# Nanobody variants against a bacterial GIY-YIG domain-containing protein

Target sequence: MYFIYILQSLKDQRTYVGYTDNVERRLIQHNSGYVRSTKHRIPFKLVFTEEFEIPAEAKRRELYWKSGAGRRQLKEYFDK

Starting nanobody, numbered sequentially rather than by an antibody scheme: EVQLLESGGGEVQPGGSLRLSCAASGFTGSLILSSWYRQAPGKQREWVSTIFSDGSIYYAESVKGRFTISRDNAKNTLYLQMSSLRAEDTAVYYCAKLYWFRPSPRTSIAEEYWGQGTLVTVKP

A model of the two together, with the target as the first chain:
């Protein structure tokens, strides 16, 4: 199983979109400061995952959530 | 449905202490984390502290060393011990809990539930 995941920084309230085969392990890596791109934004809360059997589908969804359309959809989720 | 109720707010002198409690009832979903937030009049809501389900604890820089988050899982209660209180700590304090839900076979979404808040006033 492959996942896209969306985090929200508790520090700055901004999102991060990622891809992994193990969401729990990856969140621990982020919040332990082991991910260079996010270490200054910890801690994060996990707010969304989508599960896929095929890695190519997960990668396409990762690109969507990083796009302008995906960011608008995320804003609607957080504004609820 | 999750219901959260804060208590323990009140008036206190500068340098004083208060202990806030947040009792949770209802929902049986998968808890991700529990947090305290605060909102002073005319200001945006501010994150204060979080405890994750695995026990990891984080604090906003403005409260480190003065506030301690804890929980009692048997009582389903979240606490915030506040010490060395200052005028800038005056705010309505809210607890929040974040739970996982699975609305479809391939999608999981976190939903956040909030209490009504408890007022903390640090006298001049």
């Amino acid at each position: 199983m492959y996942f896209i995941y969306i985090l929200q920084s508790l520090k700055d309230q901004r999102t991060y979109v990622g891809y992994t085969d193990n969401v729990e392990r990856r969140l621990i890596q982020h919040n332990s400061g082991y991910v260079r791109s996010t270490k200054h934004r910890i801690p994060f809360k996990l707010v969304f995952t989508e599960e896929f059997e095929i890695p190519a589908e997960a990668k396409r969804r990762e690109l969507y959530w990083k796009s302008g359309a995906g960011r608008r959809q995320l804003k609607e989720y957080f504004d609820k | 449905e999750v219901q959260l109720l804060e208590s323990g707010g009140g008036e206190v002198q500068p340098g004083g202490s208060l202990r806030l409690s947040c009792a949770a009832s209802g929902f049986t979903g998968s808890l991700i984390l529990s947090s305290w937030y605060r909102q002073a009049p005319g200001k945006q809501r501010e994150w204060v502290s979080t405890i994750f389900s695995d026990g990891s604890i984080y604090y906003a820089e403005s409260v480190k060393g003065r506030f301690t988050i804890s929980r009692d899982n048997a009582k389903n209660t979240l606490y915030l011990q506040m010490s060395s209180l200052r005028a800038e700590d005056t705010a309505v304090y809210y607890c929040a809990k974040l739970y996982w839900f699975r609305p479809s076979p391939r999608t999981s979404i976190a939903e956040e539930y909030w209490g009504q808040g408890t007022l903390v006033t640090v006298k001049p």

Nothing here is measured at the bench: all structures and effects on binding are computed predictions.

## Phe52 to Ile and Tyr58 to His

Q: Do Phe52 to Ile and Tyr58 to His compromise binding relative to the starting design?

A: Yes, predicted binding suffers. Both original CDR2 rings rest on target Pro43, and binder Tyr58 also hydrogen-bonds to the backbone of target Asn31. The variant has no reliable pose. Smaller side chains may cover the proline poorly, but neither replacement can be blamed alone.

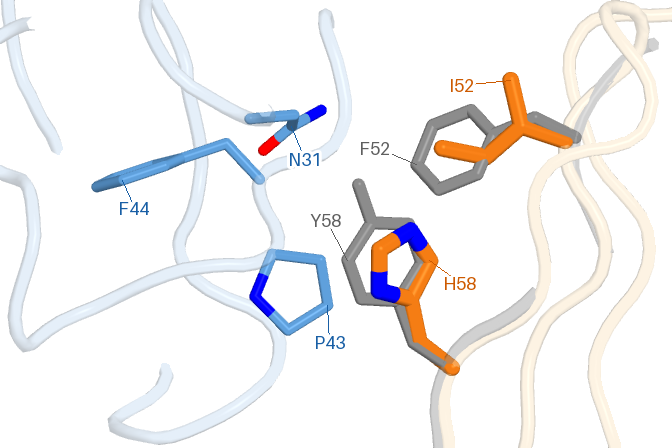
Phe52 to Ile and Tyr58 to His overlaid on the earlier pose, with old side chains gray, new ones orange, and target Asn31, Pro43 and Phe44 blue. Here and below, any dashes link polar atoms that lie close in one sampled model; some don't hold up in repeat predictions, and the text doesn't count them.

## Ile109 to Tyr

Q: Does Ile109 to Tyr favour or disfavour binding?

A: It strongly disfavours predicted binding. In CDR3, Ile109 nestles against target Phe48 and Tyr77. The variant cannot be placed with confidence; perhaps a long, hydroxyl-tipped ring is too bulky beside those aromatics.

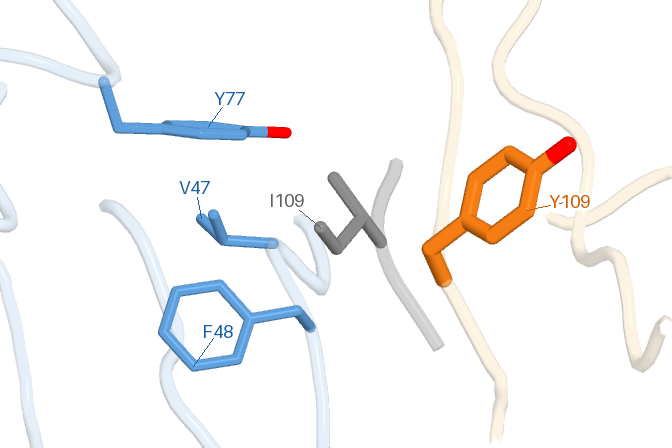
Ile109 to Tyr beside target Val47, Phe48 and Tyr77.

## Leu33 to Gln

Q: Is the Leu33 to Gln variant better, worse or tied?

A: Far worse, by prediction. Leu33 in CDR1 lies against target Lys45, whose charged tip sits on a hydrocarbon stalk. A polar amide probably suits that stalk less well, though the new contacts are uncertain.

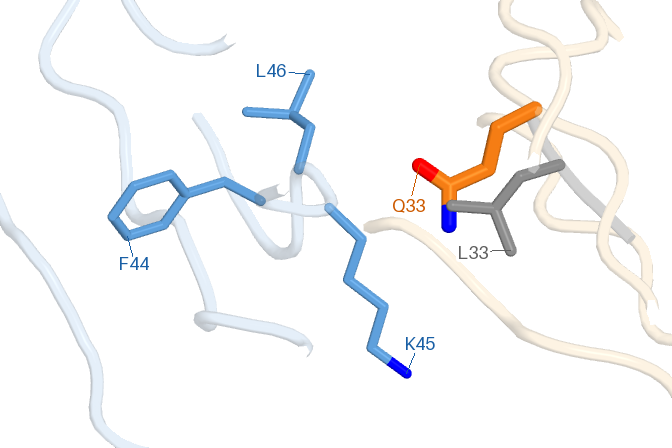
Leu33 to Gln beside target Phe44, Lys45 and Leu46.

## Arg106 to Tyr

Q: Arg106 to Tyr: good idea or bad idea for binding?

A: Bad idea; predicted binding drops. Arg106 in CDR3 leans on target Glu51, and their backbones share a hydrogen bond. Tyrosine yields no dependable pose, possibly because it removes a positive charge beside an acidic stretch.

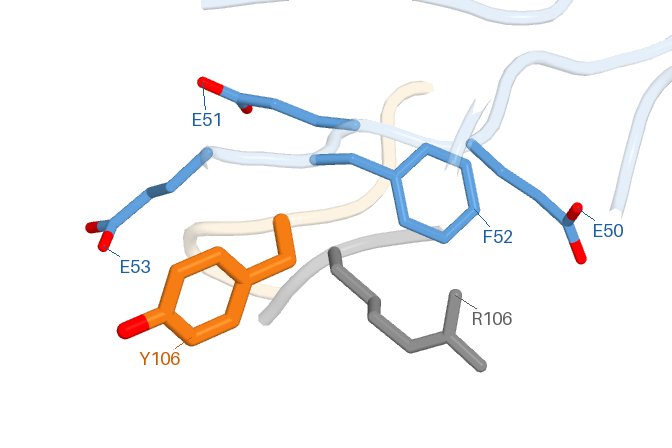
Arg106 to Tyr beside target Glu50, Glu51, Phe52 and Glu53.

## Arg106 to Leu

Q: Does Arg106 to Leu compromise binding relative to the running best?

A: Yes, modelled binding weakens. Leucine could in principle keep the backbone bond to target Glu51, but its placement is unresolved. With both a ring and an aliphatic side chain falling short, lost charge is a plausible common cause.

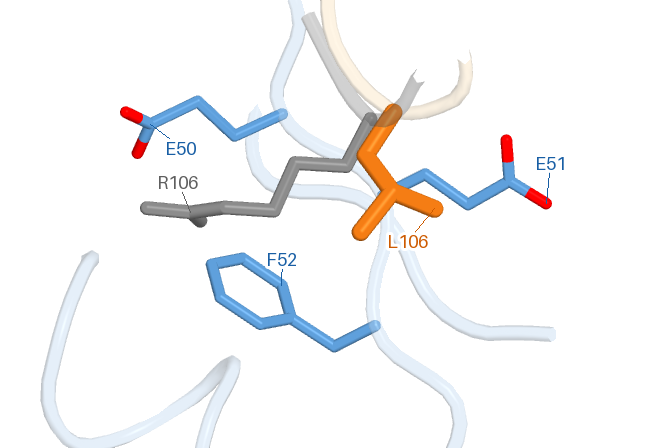
Arg106 to Leu beside target Glu50, Glu51 and Phe52.

## Ser108 to Ile

Q: Would Ser108 to Ile favour or disfavour binding?

A: It is predicted to disfavour binding sharply. Ser108 in CDR3 pairs backbone to backbone with Thr49 on a target strand, and the variant has no trustworthy pose. A backbone contact alone does not explain why the side chain matters so much.

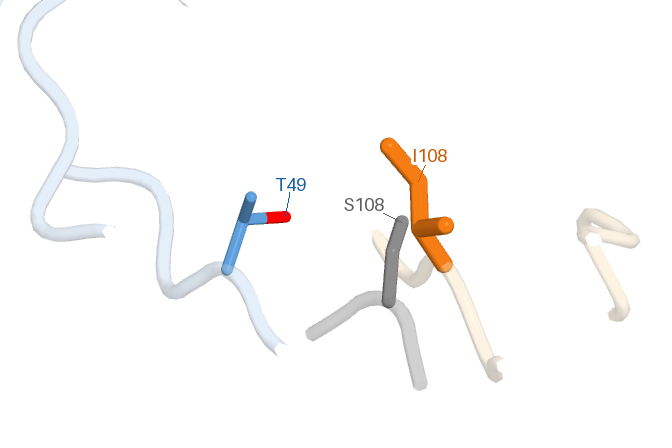
Ser108 to Ile overlaid on the earlier pose beside target Thr49.

## Phe52 to Leu and Ala110 to Leu

Q: Better, worse or a tie for Phe52 to Leu with Ala110 to Leu?

A: Far worse in the predictions. Binder Phe52 covers target Pro43, while Ala110 in CDR3 sits against target Val47 and hydrogen-bonds through its backbone to target Val47 and Tyr77. The new arrangement is uncertain. Crowding at the strand, loss of the ring, or both could be responsible.

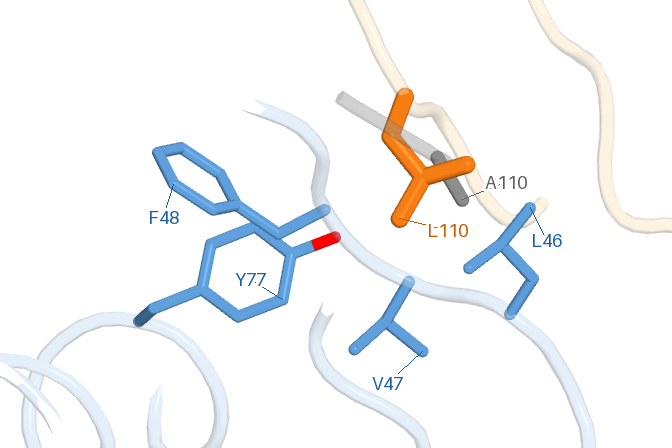
Ala110 to Leu overlaid on the earlier pose beside target Leu46, Val47, Phe48 and Tyr77.

## Tyr58 to Phe

Q: Is Tyr58 to Phe a good idea or a bad one?

A: A good one; predicted affinity rises. Removing the hydroxyl gives up the hydrogen bond to the backbone of target Asn31, but the ring stays on target Pro43. That bond may not repay the cost of stripping water from the hydroxyl. This variant becomes the running best.

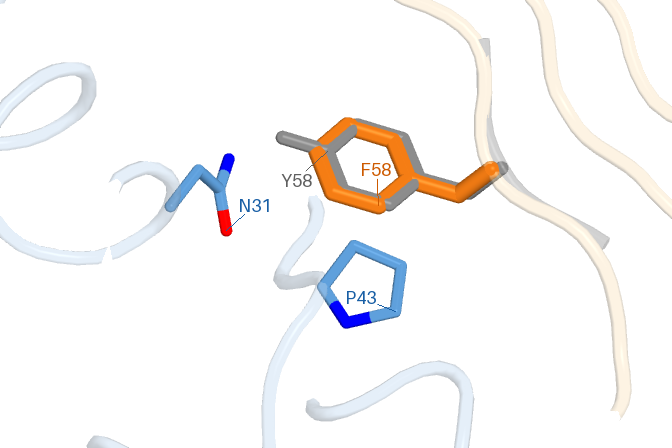
Tyr58 to Phe beside target Asn31 and Pro43.

## Phe52 to His and Arg106 to Asn

Q: Do Phe52 to His and Arg106 to Asn compromise binding relative to the running best?

A: Yes, and the predicted loss is large. The ring that meets target Pro43 becomes smaller and more polar, and the positive charge beside target Glu51 disappears. Either could hurt, and no clear pose emerges to help separate them.

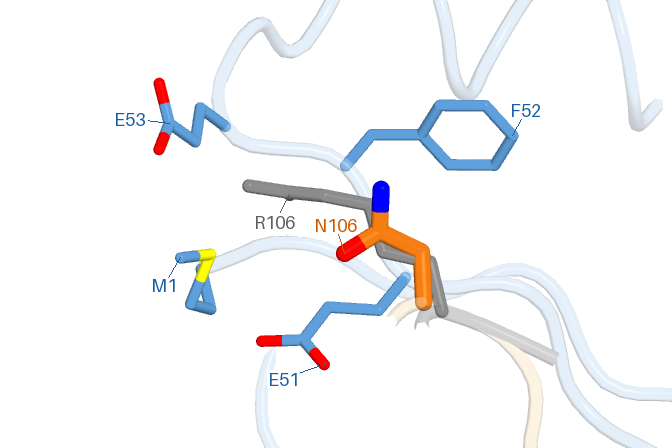
Arg106 to Asn beside target Met1, Glu51, Phe52 and Glu53.

## Leu98 to Met and Arg106 to Gly

Q: Together, do Leu98 to Met and Arg106 to Gly favour or disfavour binding?

A: They disfavour modelled binding. In CDR3, Met98 keeps leucine's contact with target Lys45, and Gly106 keeps the backbone bond to target Glu51 but loses arginine's packing there. Elsewhere, binder Arg102 loses its salt bridge to that glutamate, and binder Trp100 leaves target Val47 and Phe48. Glycine may loosen the loop, although methionine could contribute.

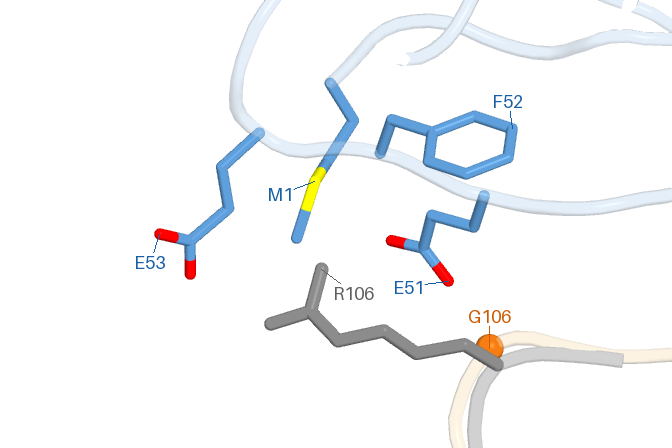
Arg106 to Gly beside target Met1, Glu51, Phe52 and Glu53.

## Phe58 to Leu

Q: How would you tag Phe58 to Leu: better, worse or tie?

A: Much worse, as computed. Binder Phe58 rests on target Pro43, whereas leucine gives no convincing pose. Proline often stacks well on an aromatic face, so hydrophobicity alone is probably insufficient here.

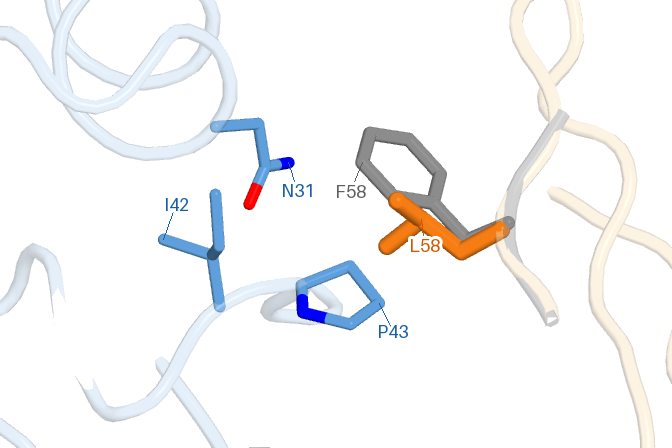
Phe58 to Leu overlaid on the earlier pose beside target Asn31, Ile42 and Pro43.

## Ile32 to Leu

Q: What about Ile32 to Leu: good idea or bad?

A: Good idea; expected affinity rises. This CDR1 residue only grazes target Leu46 both before and after, so the contacts leave the gain unexplained. Leu32 joins Phe58 in the running best.

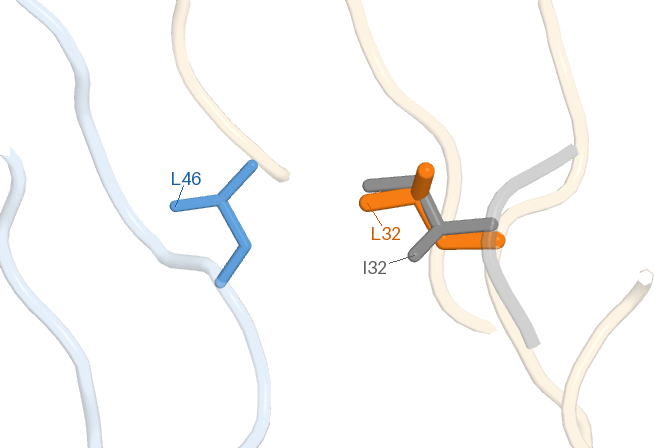
Ile32 to Leu beside target Leu46.

## Phe52 to Val

Q: Does Phe52 to Val compromise binding relative to the running best?

A: Yes, predicted binding falls steeply. The ring on target Pro43 is gone, and the binder's position becomes uncertain. This lone replacement isolates position 52, suggesting that valine is too small to cover the proline.

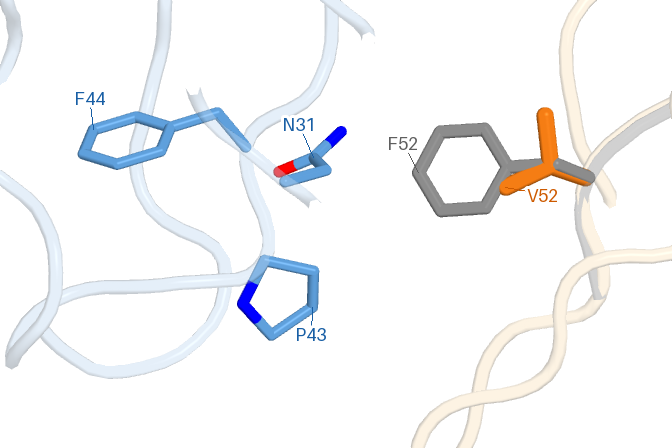
Phe52 to Val overlaid on the earlier pose beside target Asn31, Pro43 and Phe44.

## Asp54 to Tyr and Trp100 to Leu

Q: Does combining Asp54 to Tyr with Trp100 to Leu favour or disfavour binding?

A: It favours predicted binding. In CDR2, Asp54 has no lasting contact, whereas Tyr54 lies on Ile28 and hydrogen-bonds to Asn31, both in a target helix. In CDR3, Trp100 spans target Leu46 through Thr49, while Leu100 merely brushes target Leu46, against which binder Leu32 now settles. The new contacts may outweigh those lost, but neither replacement is tested alone. Both enter the running best.

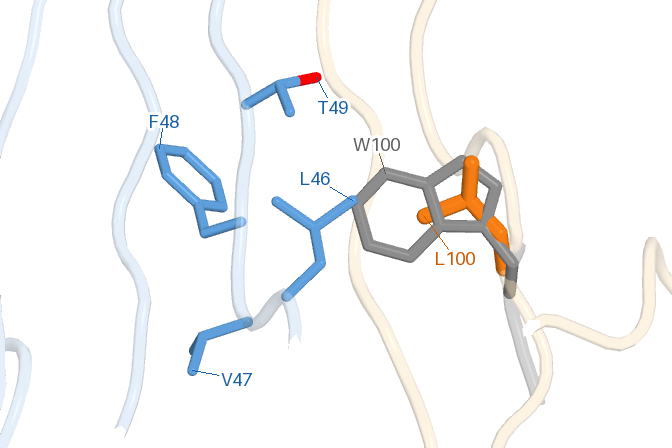
Trp100 to Leu beside target Leu46, Val47, Phe48 and Thr49.

## Phe52 to Tyr and Tyr54 to Gly

Q: Is Phe52 to Tyr with Tyr54 to Gly better, worse or tied?

A: It is predicted to be far worse. Binder residue 52 trades target Pro43 for Glu24, Leu27 and Ile28. Residue 54 gives up target Ile28 and Asn31 for a backbone hydrogen bond to target Glu24. Binder Leu32, Ser53 and Phe58 also gain contacts, but binder Leu33 loses target Lys45, and framework Trp47 loses target Leu10 and Pro43. The gains apparently cannot replace the original packing.

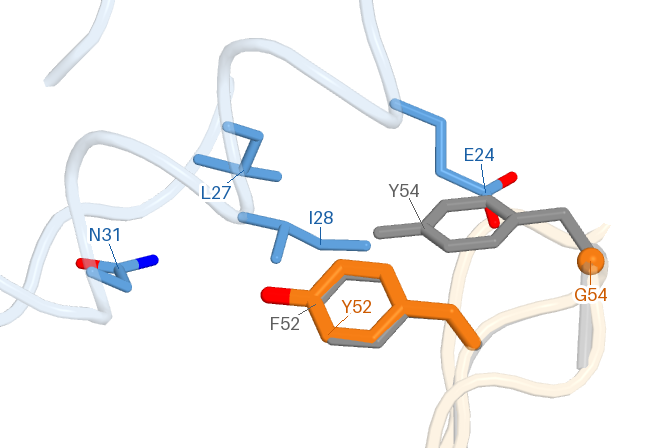
Phe52 to Tyr and Tyr54 to Gly beside target Glu24, Leu27, Ile28 and Asn31, with the old binder overlaid on the new pose.

## Phe52 to Ser

Q: Phe52 to Ser: good idea or bad idea for binding?

A: Bad idea; predicted binding plunges. The pose shifts, and packing against target Pro43 gives way to a hydrogen bond with target Glu24. Binder Leu32, Ser53 and Tyr54 also gather around that glutamate, while binder Leu32, Leu33 and Trp47 lose target Leu46, Lys45 and Leu10, respectively. The phenyl ring seems to help hold the whole nanobody in place.

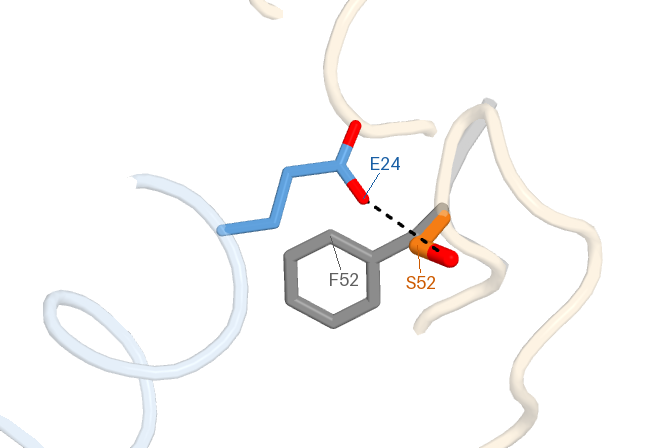
Phe52 to Ser beside target Glu24, with the old binder overlaid on the new pose.

## The overall best design

The best variant carries Ile32 to Leu, Asp54 to Tyr, Tyr58 to Phe and Trp100 to Leu. Its interface is confidently modelled, and it is predicted to bind far better than the start.

Its sequence: EVQLLESGGGEVQPGGSLRLSCAASGFTGSLLLSSWYRQAPGKQREWVSTIFSYGSIFYAESVKGRFTISRDNAKNTLYLQMSSLRAEDTAVYYCAKLYLFRPSPRTSIAEEYWGQGTLVTVKP

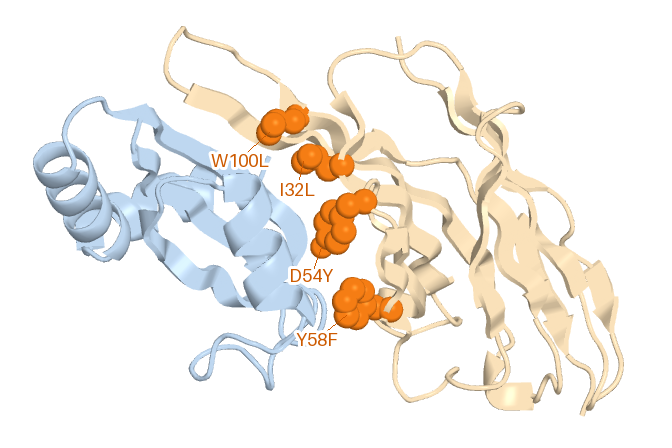
The whole complex, with the target pale blue, the binder pale orange and side chains that differ from the start as orange spheres.

## What this target wants from a binder

The predictions favour plain aromatic rings against target Pro43, with phenylalanine at binder positions 52 and 58. Every variant replacing Phe52 fares worse. Binder Trp47 and Thr50, neither varied, extend this patch to target Leu10.

Along the target strand, the modelled CDR3 pairs its backbone at 106, 108 and 110 with target Glu51, Thr49 and Val47. The predictions favour serine at 108, isoleucine at 109, probably alanine at 110, and arginine at 106, which forms a salt bridge with target Glu53 in the best design. Target Lys45 is met by nonpolar binder Leu33 and Leu98 and by the opposite charge of binder Glu112.

Predicted binding also benefits from leucine at 32, next to target Leu46, and from tyrosine at 54, reaching the target helix, when paired with leucine at 100. The predictions argue against small or polar residues at 52, leucine at 58, a polar amide at 33, added bulk at 108 to 110, and removing the positive charge at 106.